User: The target is the transcription termination/antitermination protein NusG from Holospora, possibly just one domain: MGMNNALRWYILRVISNAETSIALEVEKQLKDAGLWKDIYQTLVVSKKIEVVRRGVRQQINEKLFPGYVFVRLILTDSLSDVIRNTSRVLGFLGNDSGPQCLSDEEVEKMLHQASQEVSPSSVPRTLEVGQIIKISGGLFSAMEGMIESKDLLKQRVKVSISILGRLTAVDLGFDQVEIIEE

The starting binder is a 66-residue minibinder: SSARMFLYGMMAFIYLKRLIRYIGLKAIEKLPDELAEEAEEKLDAYLEKMTKEMIEYLEKEQEKNQ

Predicted complex (target, then binder):
Amino acid sequence: MGMNNALRWYILRVISNAETSIALEVEKQLKDAGLWKDIYQTLVVSKKIEVVRRGVRQQINEKLFPGYVFVRLILTDSLSDVIRNTSRVLGFLGNDSGPQCLSDEEVEKMLHQASQEVSPSSVPRTLEVGQIIKISGGLFSAMEGMIESKDLLKQRVKVSISILGRLTAVDLGFDQVEIIEE
Amino acid sequence: SSARMFLYGMMAFIYLKRLIRYIGLKAIEKLPDELAEEAEEKLDAYLEKMTKEMIEYLEKEQEKNQ
Repeated sequence: MGMNNALRWYILRVISNAETSIALEVEKQLKDAGLWKDIYQTLVVSKKIEVVRRGVRQQINEKLFPGYVFVRLILTDSLSDVIRNTSRVLGFLGNDSGPQCLSDEEVEKMLHQASQEVSPSSVPRTLEVGQIIKISGGLFSAMEGMIESKDLLKQRVKVSISILGRLTAVDLGFDQVEIIEE
Repeated sequence: SSARMFLYGMMAFIYLKRLIRYIGLKAIEKLPDELAEEAEEKLDAYLEKMTKEMIEYLEKEQEKNQ
């Protein structure tokens, strides 16, 4: 059995600025060929970001991998042929041995990391002991606390928060805190 | 694998773009409103140029692997 019989993620190179329509067209072409299964998936990786333009707060969708579409498939030669022949699909990311895949765990890690915000707390010199911060992730999200210490080597901070009237120290990553400015 | 290297390289690039956008927008907040529009347009143009150059780089690397 030389065929891949496991569900894996693959990356398609596509014409940029049309990723969503190309993903839908790939699905359509596979369905028309009788090759689509409900466990298969296409994914255009994007993130809602909030911008202020001319004093107006608005949300836009930022495509994180312009020109690329992720697909989750049990890849066969038949599937590959249909996908490669789909309009505006340039091919699979891979080498001379064929398309290269990613595990579910790798893609899930990427999606988790892609959802994280960049803030002053990701710049170590902006976090100082005694500063009041807002927790932006984890079990204590939206709570406020005071920085008690920081560890630049591990990129972590110890933050004192109030839970039911008791001060509790929690250990957080730099990406889990935001500075509250007056 | 080369797909794994692509993924992690693009994640680093995405992080860099977000850092530049964040720093740029914080600086723009300090400008008078009449200057902020031009500054935001320049920031957007800079980030678009960065993205275009990265895509061109990746396309050239794909051609070399053909």

Where does it sit?

Expert: Its first helix lies across a hydrophobic patch that includes the target's Phe65, Tyr68, Leu93 and Met110, with salt bridges to Glu62 and Glu106. Its second helix reaches the target's Pro66 and Arg53. Nothing here is measured in a lab: the structures and the effect of each substitution all come from computer prediction.

User: What happens with binder Phe6 to Tyr, Leu19 to Ile and Glu37 to Ala together?

Expert: They are predicted to be tolerated. The pose shifts, and Tyr6 keeps the target's Phe65, Tyr68 and Leu93 but loses Ile11. Ile19 meets target Val118 as leucine does, and position 37 stays peripheral. The starting binder remains the working design.

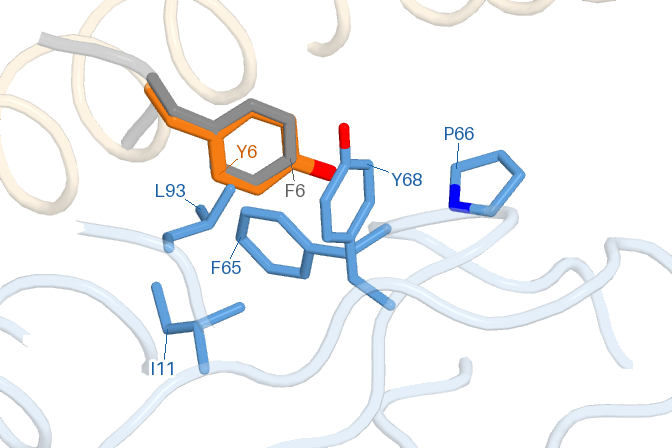
Phe6 to Tyr, with the old side chain gray, the new one orange, and target Ile11, Phe65, Tyr68 and Leu93 blue. These views use one predicted model apiece and draw its polar contacts as dashes; some don't hold up in repeat predictions, and the text doesn't count them.

User: And Ser2 to Asp?

Expert: Predicted binding is about the same. Serine hydrogen-bonds to target Gln100, whereas aspartate only grazes it, Gly94 and Asn95. Those bonds seem dispensable.

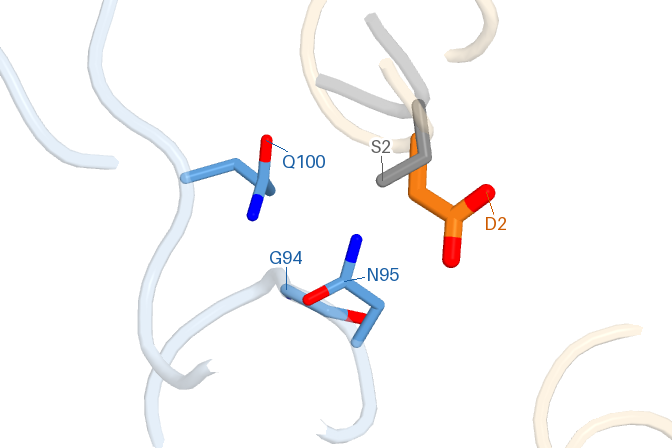
Ser2 to Asp, near target Gly94, Asn95 and Gln100.

User: What about Tyr22 to Phe?

Expert: It is predicted to be harmless. Tyrosine has no lasting contact here, while phenylalanine rests against target Val118 and Val123, though the added hydrophobic contact brings no clear gain.

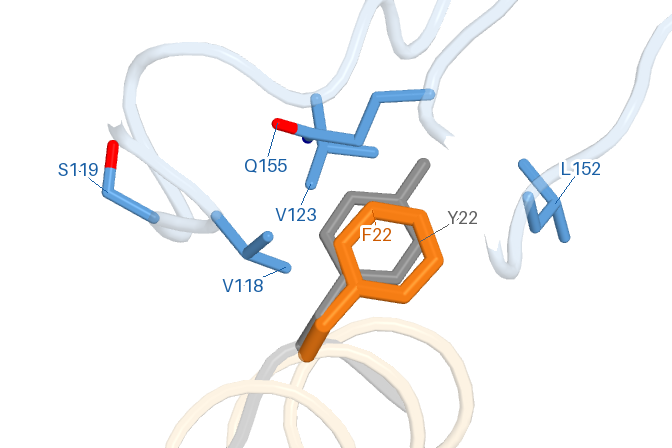
Tyr22 to Phe, near target Val118, Ser119 and Val123.

User: Suppose Met10 to Trp, Tyr22 to Asp and Glu40 to Ser are combined.

Expert: That variant is a poorer predicted binder, with no reliable placement on the target. Met10 normally lies against target Phe65, while Tyr22 and Glu40 make little contact. Bulky tryptophan may crowd the patch, but the three effects cannot be separated.

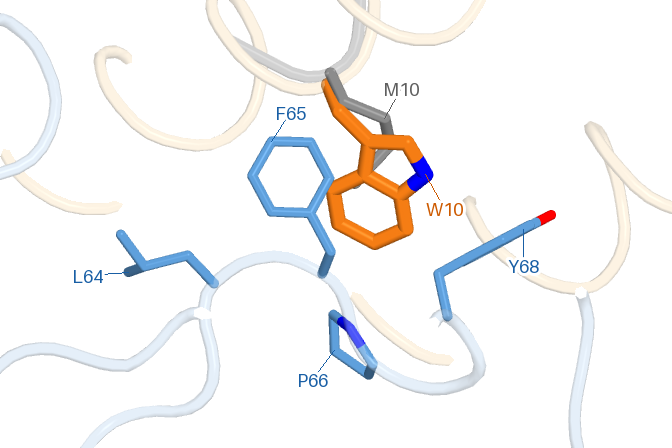
Met10 to Trp, overlaid on the earlier pose beside target Leu64, Phe65, Pro66 and Tyr68.

User: How does Met11 to His fare?

Expert: It is predicted to impair binding, and the pose becomes uncertain. Methionine nestles against target Met110, Gln113 and Ala114, where a rigid, polar ring probably fits less well than a flexible, oily chain.

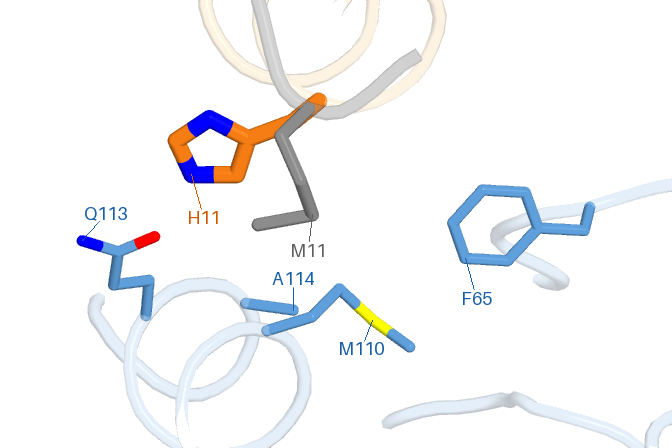
Met11 to His, near target Met110, Gln113 and Ala114.

User: And Asp44 to Glu, in the second helix?

Expert: This is predicted to be tolerated. The longer side chain trades a salt bridge with target Arg53 for contact with Val51, so that bridge appears optional.

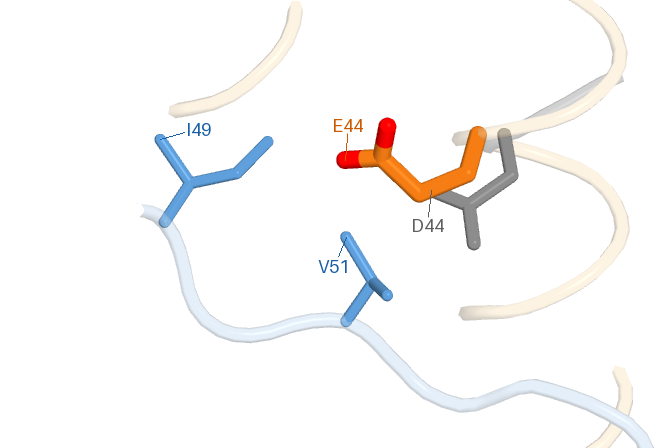
Asp44 to Glu, near target Ile49 and Val51.

User: What does Phe6 to Pro do?

Expert: It is predicted to be severely damaging, leaving no dependable pose. The ring that covers target Ile11, Phe65, Tyr68 and Leu93 is gone, and proline, lacking a backbone amide hydrogen, probably distorts the helix too.

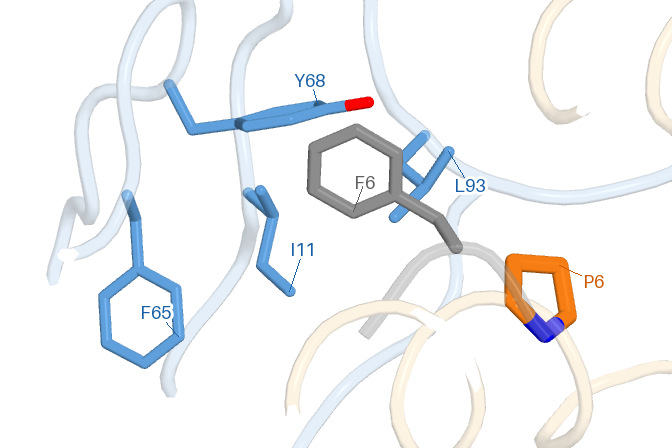
Phe6 to Pro, near target Ile11, Phe65, Tyr68 and Leu93.

User: And Phe6 to His?

Expert: Histidine is predicted to be harmless. In a shifted pose it loses target Ile11 and Phe65, but keeps Leu93, reaches Leu164 and hydrogen-bonds to Tyr68. That neighboring hydroxyl may be what accommodates a polar ring here.

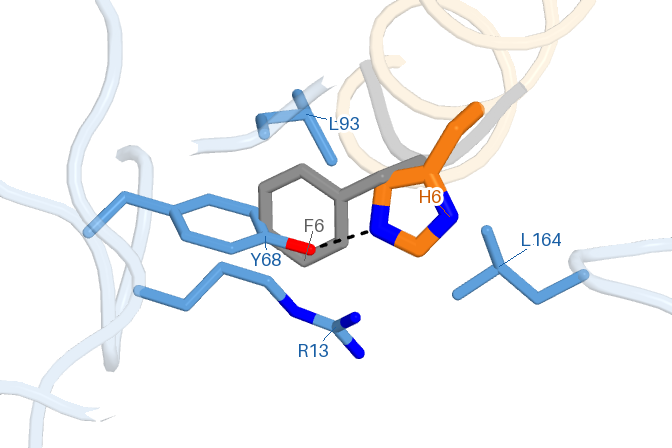
Phe6 to His, near target Arg13, Tyr68, Leu93 and Leu164.

User: What about Phe6 to Ile?

Expert: Isoleucine is predicted to improve binding. It keeps only target Tyr68 and Leu93, but the binder resettles so that its Ala3 meets Leu93, its Leu7 meets Ile11 and its Met10 meets Tyr68. The smaller side chain may let these neighbors close in. This becomes the working design.

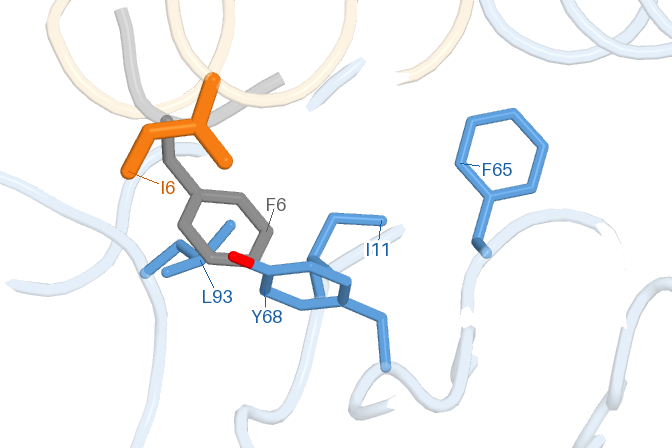
Phe6 to Ile, near target Ile11, Phe65, Tyr68 and Leu93.

User: How about Leu7 to Phe, Tyr22 to Leu and Glu41 to Lys?

Expert: Together they leave predicted binding roughly unchanged. Phe7 loses target Ile11, keeps Phe65 and Met110, and adds Phe70, Leu102 and Glu106. Leu22 only brushes Val118, Pro120 and Val123, which tyrosine covers in the working design, and Lys41 gives up glutamate's contacts with target Val52, Arg53 and Arg54. Gains and losses may cancel.

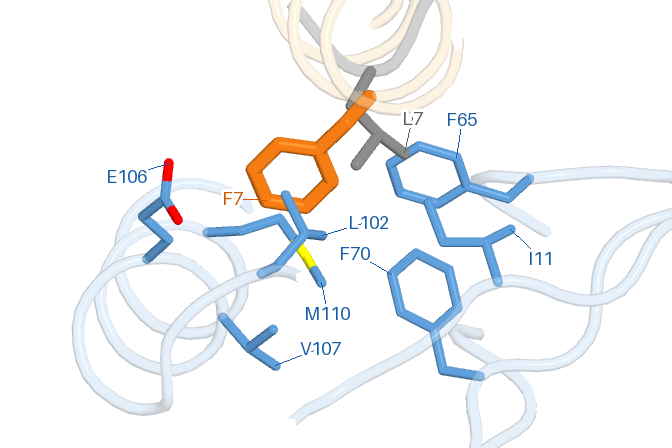
Leu7 to Phe, near target Phe65, Phe70, Leu102 and Met110.

User: And Ser1 to Thr?

Expert: It is predicted to be tolerated. This terminal serine scarcely reaches target Gln100, and threonine holds no contact, so little is at stake.

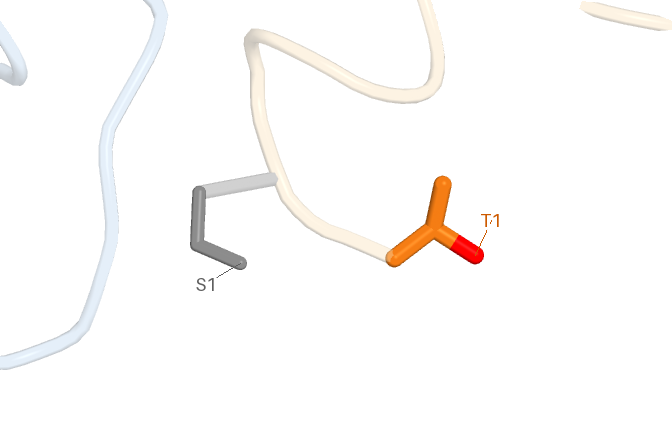
Ser1 to Thr, with no target residue close enough to show.

User: What comes of Ile6 to Phe, Arg18 to His and Leu25 to Asn?

Expert: This variant is a better predicted binder and becomes the working design. Phe6 regains target Phe65. Arg18 hydrogen-bonds to the backbone of target Ala114 and Gln116 but sits near positively charged Lys47; His18 instead touches Ile49, keeps Val118 and hydrogen-bonds to Glu62. Where Leu25 has no steady partner, Asn25 bonds to the backbone of target Glu50 and touches Val52. This variant alone cannot apportion the credit.

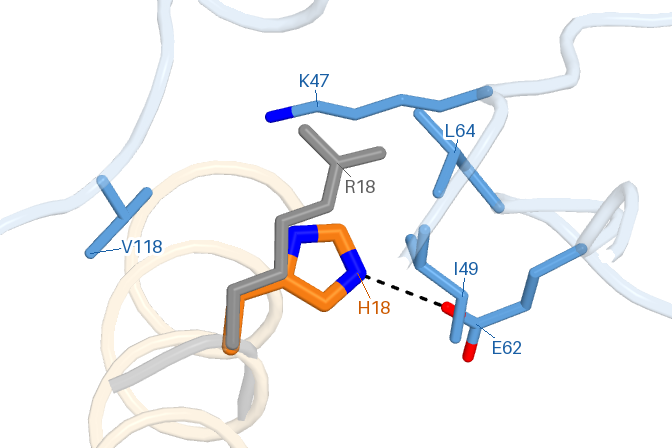
Arg18 to His, near target Lys47, Ile49, Glu62 and Val118.

User: What about Glu59 to Asp?

Expert: It is predicted to be harmful. Both acids form a salt bridge with target Arg13, but only glutamate also hydrogen-bonds to Tyr68. Aspartate, one carbon shorter, apparently cannot serve both.

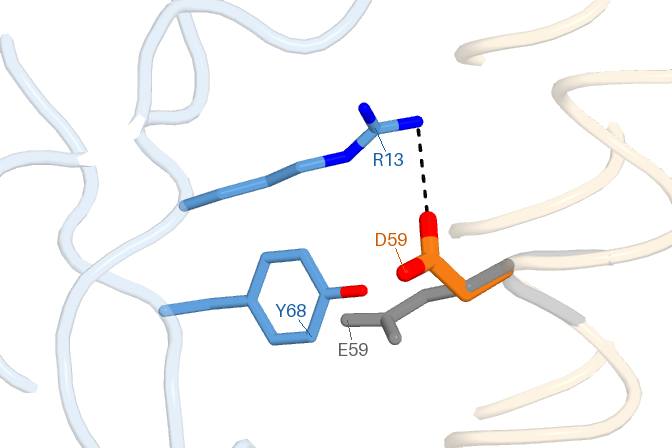
Glu59 to Asp, near target Arg13 and Tyr68.

User: And Arg21 to Glu?

Expert: This is predicted to impair binding greatly. Arginine lies along target Ile49 and Val51, despite the positive Arg53 nearby. Glutamate loses that packing and brings a negative charge close to target Glu62, where repulsion is likely. Binder His18 also loses Ile49.

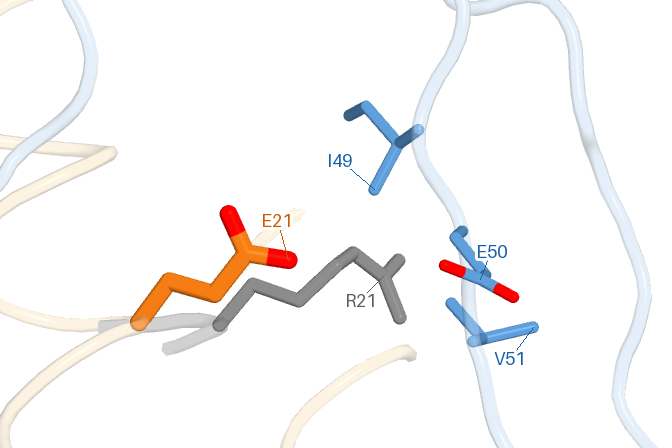
Arg21 to Glu, near target Ile49, Glu50 and Val51.

User: What does His18 to Arg do on its own?

Expert: It yields a poorer predicted binder. Arginine recovers its backbone bonds to target Ala114 and Gln116, but loses Ile49 and Glu62 and again puts a positive charge beside Lys47. This isolates histidine as the preferred residue of the two, perhaps because it is mostly uncharged.

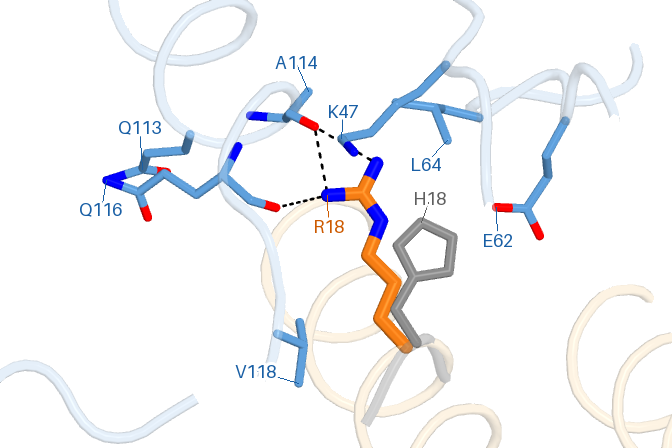
His18 to Arg, near target Lys47, Glu62, Ala114 and Gln116.

User: How do Ser1 to Tyr, Lys26 to Glu and Glu29 to Asp fare together?

Expert: They are predicted to be neutral. Glu26 replaces a like-charge pairing with target Arg57 by a salt bridge, and Asp29 keeps glutamate's bridge to that same arginine. Meanwhile binder positions 1 and 2 lose their hydrogen bonds to target Gln100, possibly offsetting any gain.

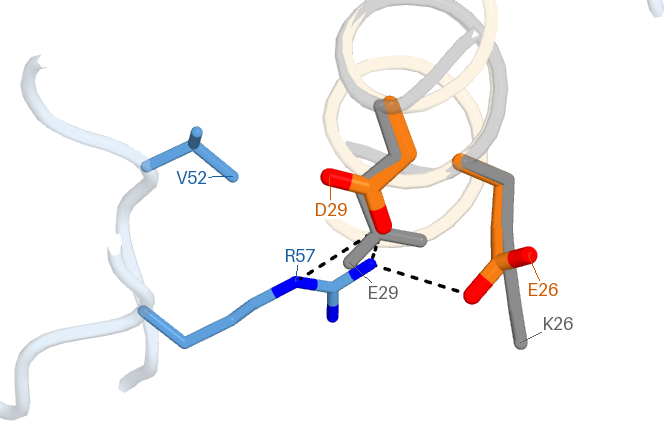
Lys26 to Glu and Glu29 to Asp, near target Val52 and Arg57.

User: And Met54 to Arg?

Expert: It is predicted to be advantageous and is carried forward. Neither side chain holds a contact with the target, and although binder Glu29 gains some packing against target Arg57, the contacts do not explain the improvement.

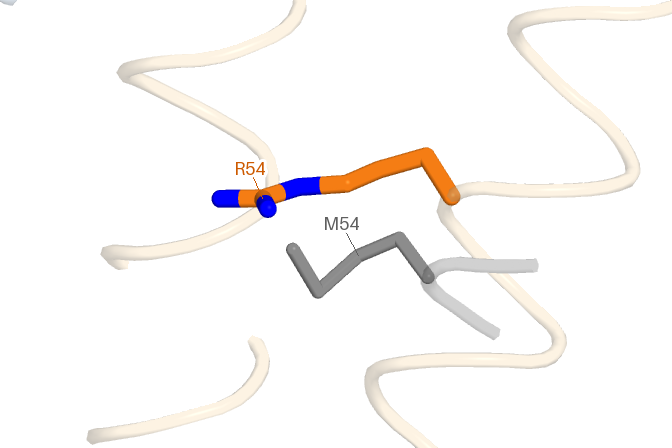
Met54 to Arg, with no target residue close enough to show.

User: Which design comes out best overall?

Expert: The one with Arg18 to His, Leu25 to Asn and Met54 to Arg, position 6 having returned to Phe. It is a far better predicted binder than the start, with a confidently modelled interface: SSARMFLYGMMAFIYLKHLIRYIGNKAIEKLPDELAEEAEEKLDAYLEKMTKERIEYLEKEQEKNQ

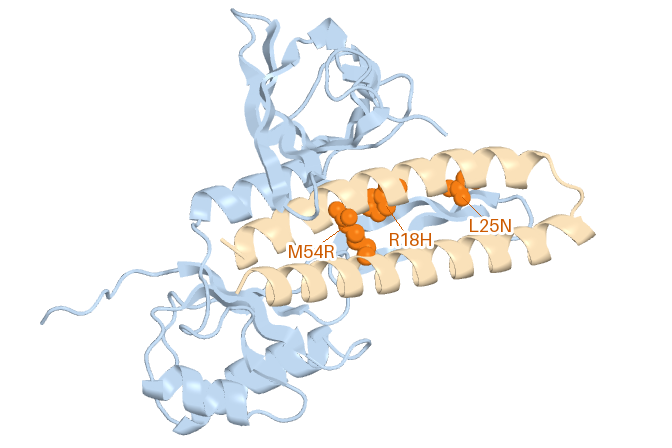
The final complex, with the target pale blue, the binder pale orange and side chains that differ from the start as orange spheres.

User: So what does this target want from a binder?

Expert: The predictions favor an unbroken helix laying hydrophobic side chains, at binder positions 6, 7, 10, 11 and 14, over the target's Leu64, Phe65, Tyr68, Leu93 and Met110. Position 6 accepts Phe, Ile or His, and Tyr in a combined variant, while position 11 prefers Met to His.

Farther along, they favor His18 between target Lys47 and Glu62, Arg21 against Val51, and Glu59, long enough to reach both Arg13 and Tyr68. Asn25 adds a bond to the target's backbone, though its contribution is never isolated, and Arg54 is favored for unclear reasons. Binder positions 1, 2 and 44 look permissive.

The predictions argue against proline at 6, histidine at 11, arginine at 18, glutamate at 21 and the shorter acid at 59. Tryptophan at 10 is suspect, but appears only alongside other substitutions.